# A minibinder against yeast cytochrome c oxidase assembly factor 6

The starting design is a 64-residue minibinder that sits along a helix and the following loop of cytochrome c oxidase assembly factor 6, from Saccharomycetales.

Target sequence: MGLFSSSSGADESAVQHPPKRGKRKECWDSRDKFFACLTANNIDNSLDPKSEDKVKTQCGDLRQDFEGKCVESWVKYFQEKRFADLKRARYIEKLESEGAQPLPFKLDNSRR

Starting design: QPGPGFKRLVRIEGENYVIDIYQNKEVPEVVLILFRNLKTGIEIYGYVPKSEAKKVVRRLIESQ

Here is the predicted structure of the unmutated complex.
Amino acid sequence: MGLFSSSSGADESAVQHPPKRGKRKECWDSRDKFFACLTANNIDNSLDPKSEDKVKTQCGDLRQDFEGKCVESWVKYFQEKRFADLKRARYIEKLESEGAQPLPFKLDNSRR
Amino acid sequence: QPGPGFKRLVRIEGENYVIDIYQNKEVPEVVLILFRNLKTGIEIYGYVPKSEAKKVVRRLIESQ
Repeated sequence: MGLFSSSSGADESAVQHPPKRGKRKECWDSRDKFFACLTANNIDNSLDPKSEDKVKTQCGDLRQDFEGKCVESWVKYFQEKRFADLKRARYIEKLESEGAQPLPFKLDNSRR
Repeated sequence: QPGPGFKRLVRIEGENYVIDIYQNKEVPEVVLILFRNLKTGIEIYGYVPKSEAKKVVRRLIESQ
């Protein structure tokens, strides 16, 4: 698969083959289980050294499974992206609570 | 200014409008746009991905 180049610094352009479909599914399923555990335990940044003890205690088995089923660069990337997406979502919720609206949709409806 | 942590990237002034664009360092890929029509007093307060900001600004100017 032509992998998406990310601004997070992962260089996917050198990948010769995408993982086989079954291996990708195993990686994504274990990721999703690990991420669900992080969410249930209110862990925002699973890569923060300050969170390490909580991650290991609450989600350590799921983390080990995730790390074993995904290539290391994807393990790092998915965790970085999860935290970035969480920060973005919370920021947008805050902006909307203060009266801001998404502009392309609102502008088109409210003016023309 | 919309609050702490925001910096104004640009102010665009036309004959009958002002557009301010703000960015917050913590989520720099999303910008705030404040548009004010100076003739009617209509104000628009919204957010947009930074990559779309130029297009949205153009539409705001054209729609007045």

Binder residues F6, N24, V27 and V30 gather around Y91 on the target helix. The binder's fourth strand pairs with the target loop, backbone to backbone, and the binder's helix reaches target L103 and D108. All structures and effects on binding described here are computed, not measured.

## The pairing strand

The first step is I44V, on the binder's fourth strand, where I44 only grazes target L103 and L107. Does this variant represent an improvement in binding? No, it is a predicted regression from the start.

The variant cannot be placed reliably on the target. Valine is just one carbon smaller, so even light contact with the two leucines may matter, or isoleucine may support the binder's own fold.

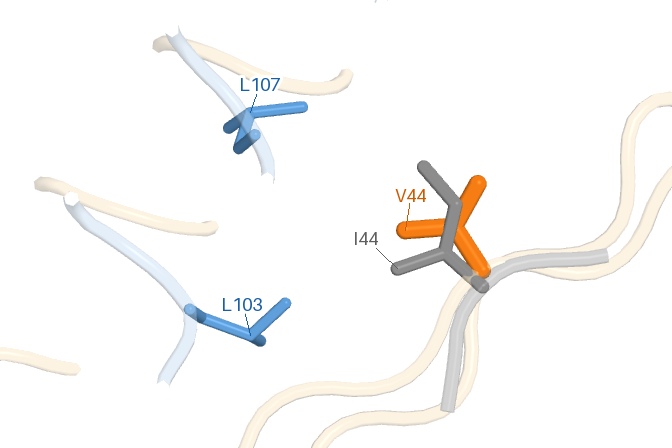
I44V laid onto the earlier pose beside target L103 and L107, with the old side chain gray, the new one orange and target residues blue. Throughout, dashed lines are the polar contacts of just the one model drawn; the text follows the consensus of the predictions, so the two can differ.

Binder Y47 lies against target I92, L95, E96, Q101 and P102, hydrogen-bonds to E96, and pairs its backbone with Q101 and L103. How does Y47E change affinity? It is predicted to lower it.

No dependable binding pose emerges. Glutamate probably cannot cover the nonpolar surface under the ring, and it would bring a negative charge close to target E96.

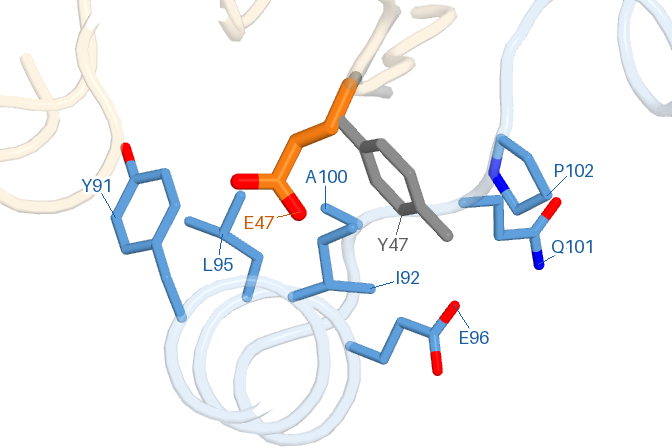
Y47E on the earlier pose, with target I92, L95, E96 and P102.

## The binder's helix and the loop at V27

S63, near the end of the binder's helix, has no lasting contact with the target. Is S63A a gain-of-affinity edit? No, it reduces predicted affinity.

The variant's placement is uncertain, and the contacts do not explain the loss.

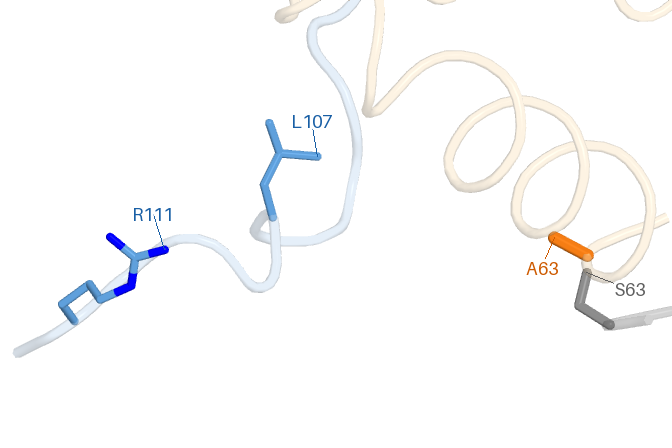
S63A, shown with target L107 and R111.

On the same helix, R59 forms a salt bridge with target D108. What would you expect R59E to do to the strength of binding, if anything? Probably nothing: it is computed to be about level with the start, and the edit is not kept.

E59 gives up the salt bridge and rests against target L107. The new contact may offset the loss, or the bridge may contribute little.

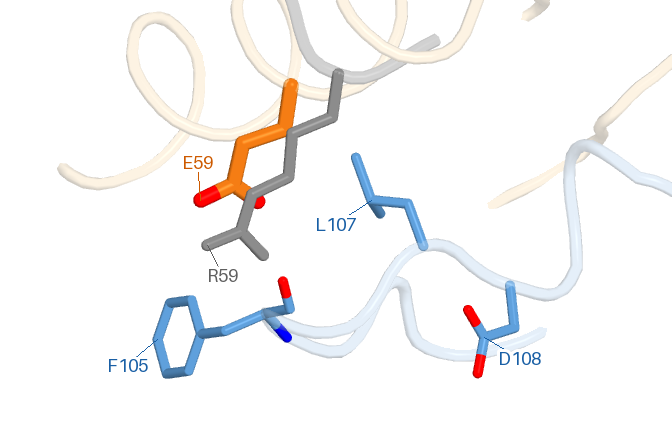
R59E, with target F105, L107 and D108.

V27, in a binder loop, nestles against target R88 and Y91. Does V27F make this a better or a worse binder? A worse one, by prediction.

The complex has no clear arrangement. A phenyl ring is plausibly too bulky for the space that valine occupies against the target helix.

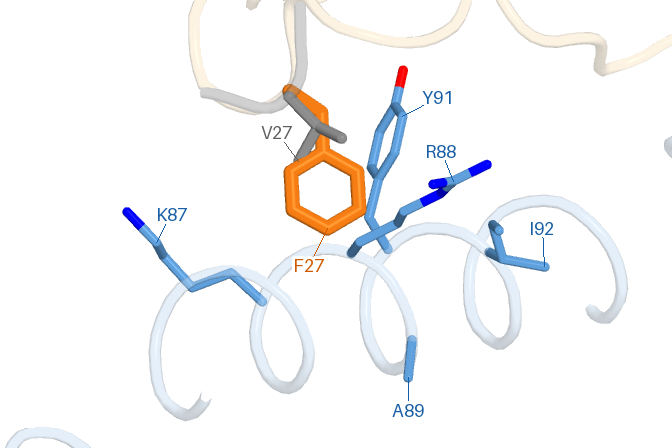
V27F on the earlier pose, with target K87, R88, Y91 and I92.

E62, on the binder's helix, makes no consistent target contact. Does E62I improve binding? No, modelled binding is worse.

There is no trustworthy pose from which to read a cause. Replacing a charged, helix-friendly residue with a greasy, beta-branched one may disturb the binder itself.

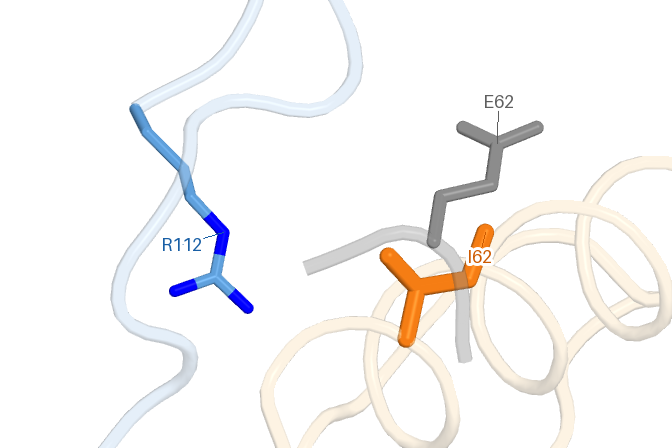
E62I, shown with target R112.

## Around target L107 and Y91

This step returns to binder I44 and its light touch on target L103 and L107. How does I44G change affinity? It lowers predicted affinity sharply.

The variant finds no definite position. Glycine removes the side chain and loosens the backbone. Together with the smaller loss for valine, this suggests that the strand needs nonpolar bulk here.

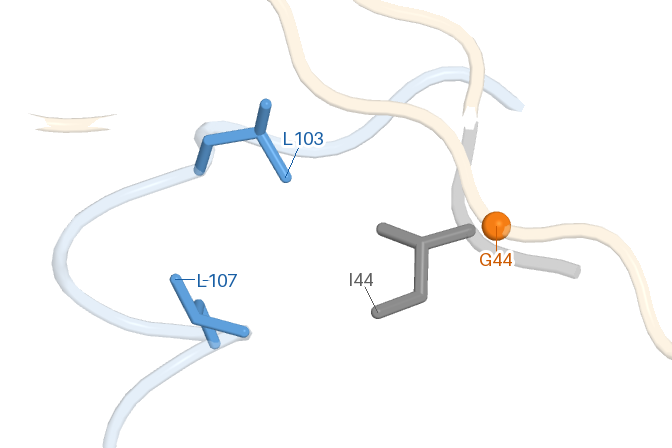
I44G on the earlier pose, with target L103 and L107.

R59M puts a neutral side chain in place of the binder arginine that pairs with target D108. Is it a gain-of-affinity edit? No, affinity is expected to fall.

How this variant docks is unresolved. The lost salt bridge is an unlikely sole cause, since R59E loses it too and holds level. The position may simply suit a charged residue of either sign.

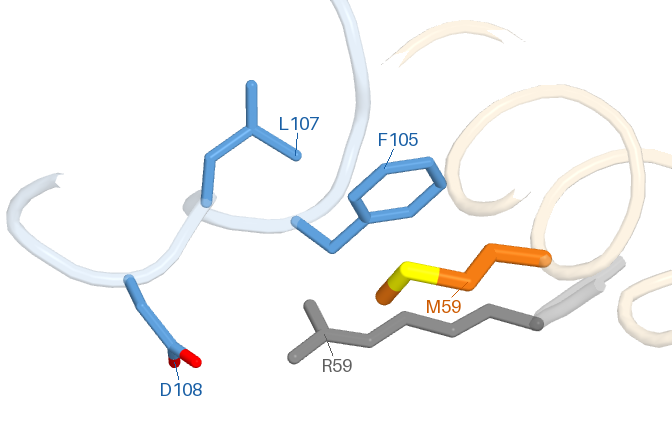
R59M, with target F105, L107 and D108.

Binder loop residue N24 leans on target Y91. What, if anything, should N24E do to binding strength? Probably nothing, as the prediction is about the same. The start remains the best design so far.

E24 forms a salt bridge with target R88, and the binder sits differently. The new charge pair may only make up for what the shift gives away.

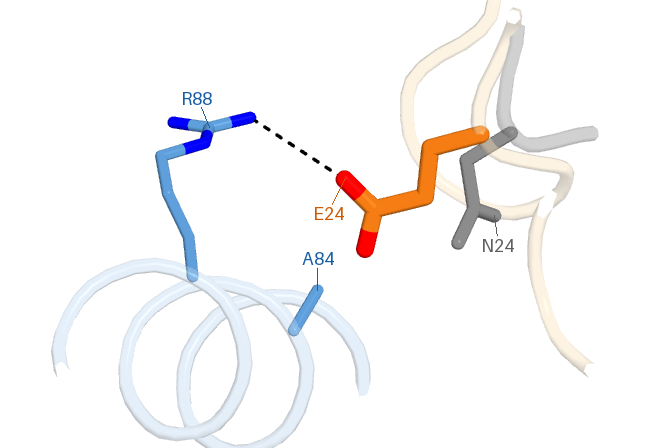
N24E with target A84 and R88, the old binder laid onto the new pose.

Binder Y47 spans the target helix and loop, touching I92, L95 and P102 and hydrogen-bonding to E96. Would you judge Y47M a better or a worse binder? It is predicted to be far worse.

No convincing pose is found. Methionine is nonpolar but has neither a flat ring nor a hydroxyl. Since glutamate also loses ground, the site appears to favor tyrosine's combination of shape and hydrogen bonding.

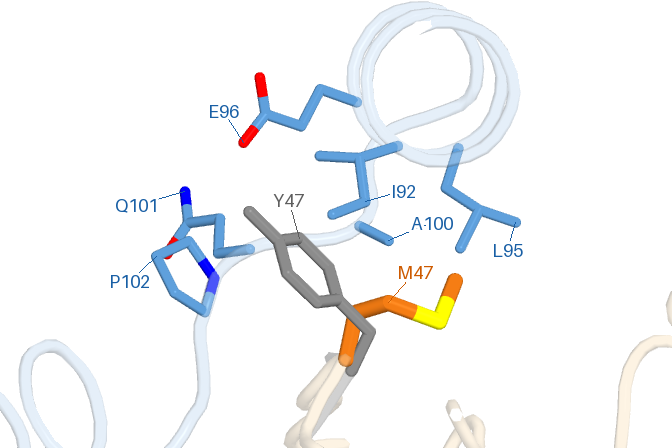
Y47M on the earlier pose, with target I92, L95, E96 and P102.

L60 lies in the binder's helix, with no steady hold on the target. Does L60P represent an improvement? No, computed binding declines.

Its position on the target is left in doubt. Proline lacks the backbone hydrogen that a helix needs for bonding, so it probably distorts the segment carrying binder V56 and R59.

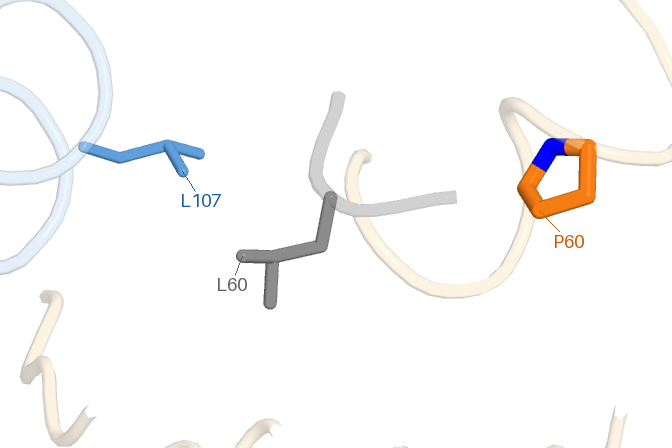
L60P on the earlier pose, with target L107.

S63K places a long, positive side chain where the binder's serine has no regular target partner. How does it change affinity? The prediction is a decrease.

The modelled complex is again unreliable. Nearby target R111 and R112 might repel lysine, but that would not account for S63A, so the preference for serine remains unexplained.

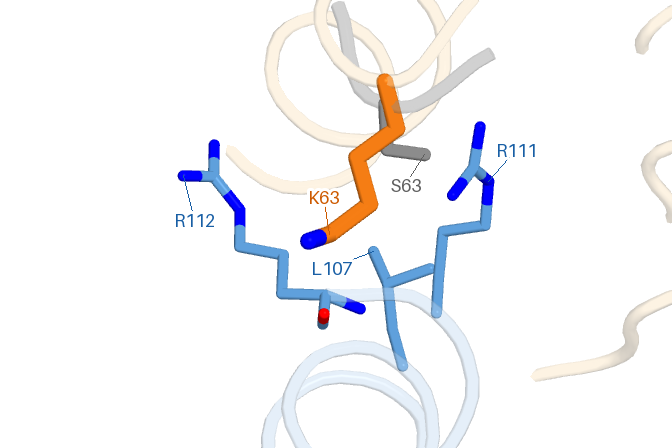
S63K on the earlier pose, with target L107, R111 and R112.

F6, in a loop near the binder's N-terminus, rests on target Y91. Is F6L a gain-of-affinity edit? No, predicted affinity is essentially unchanged, and the starting design stays.

L6 still touches Y91, though the binder adopts a different pose. An aromatic ring seems unnecessary for this contact.

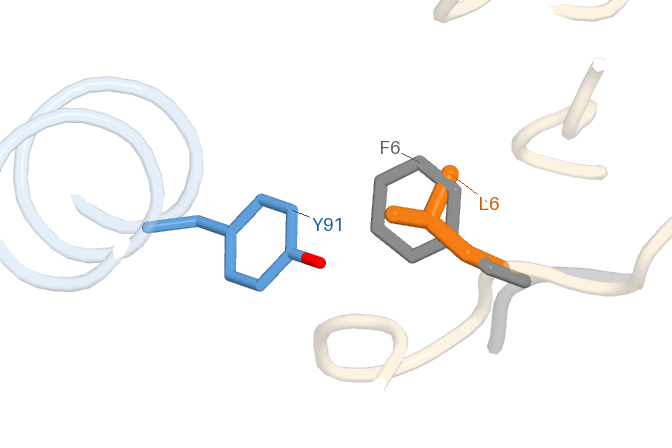
F6L with target Y91, the old binder laid onto the new pose.

## Along the target helix and into its loop

On the binder's fourth strand, Y45 covers target E98, G99 and A100 and pairs its backbone with Q101. What would you expect Y45K to do to binding strength? It is predicted to strengthen it greatly, and this variant becomes the best design so far.

K45 keeps the backbone pairing and the A100 contact, and adds a hydrogen bond to the backbone of target E98. That residue ends the target helix, where exposed carbonyl oxygens and acidic side chains create a negative patch. Lysine probably caps this helix end better than tyrosine can.

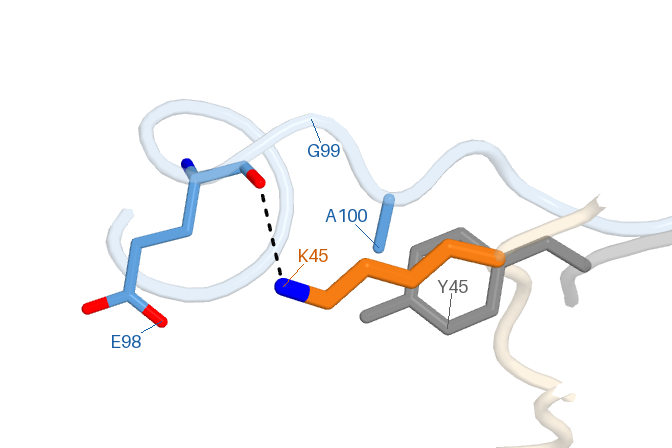
Y45K, with target E98, G99 and A100.

With K45 carried forward, E52 on the binder's helix lies against target F105. Does adding E52F give a better or a worse binder? A much worse one in the prediction, so E52 stays.

F52 makes no persistent target contact. Binder Y47 also loses touch with target A100, and binder V56 with target L103. Instead of stacking on F105, the new ring seems to unsettle the fit along the target loop.

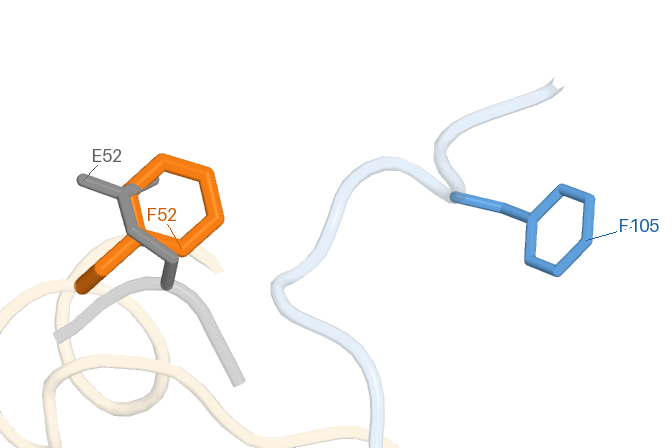
E52F, shown with target F105.

In the Y45K design, binder F6 still rests on target Y91. Does adding F6D improve binding? Yes, it is a predicted improvement, and the edit is kept.

D6 stays against Y91 and now hydrogen-bonds to it, plausibly through the tyrosine hydroxyl. Leucine makes little difference here in the starting design, which suggests that the gain comes from the polar interaction more than from removing the ring.

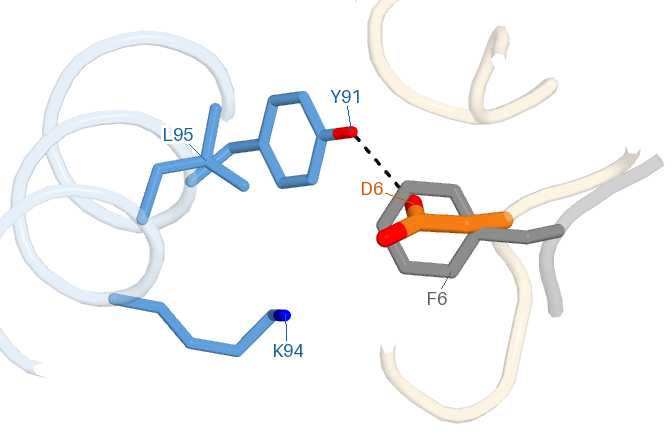
F6D, with target Y91, K94 and L95.

## The whole interface

The best design overall is F6D/Y45K, predicted to bind far better than the start, with a confidently modelled interface.

Final design: QPGPGDKRLVRIEGENYVIDIYQNKEVPEVVLILFRNLKTGIEIKGYVPKSEAKKVVRRLIESQ

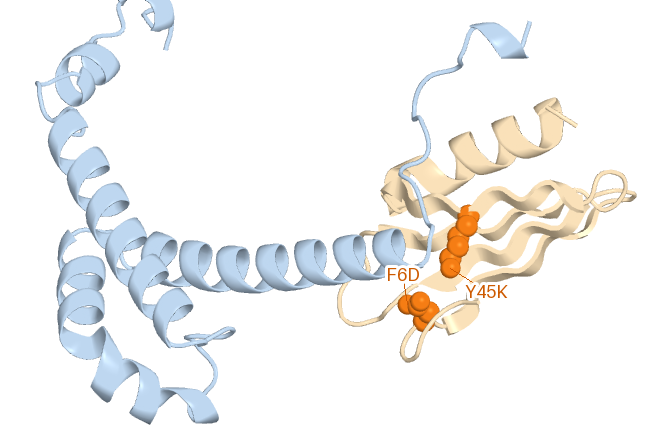
The final complex, with the target pale blue, the binder pale orange and the side chains of F6D/Y45K as orange spheres.

The predictions favor a binder strand that pairs with the backbone of target Q101 and L103. On that strand they favor tyrosine at 47 to span helix and loop, lysine at 45 to meet the end of the target helix, and the bulk of isoleucine at 44.

Around target Y91, they favor a hydrogen-bond acceptor at binder position 6 and a compact side chain at 27. In the final model, binder E26 and E29 also form salt bridges with target K87 and R88, while binder I33, V48, P49, E52 and V56 cover target L103 and F105. Of these supporting positions, only 52 is probed by an edit.

The predictions disfavor replacing binder Y47, shrinking I44, putting phenylalanine at 27 or 52, and introducing proline into the helix. They also favor keeping charged residues at 59 and 62 and serine at 63, although the last two have no steady contact with the target.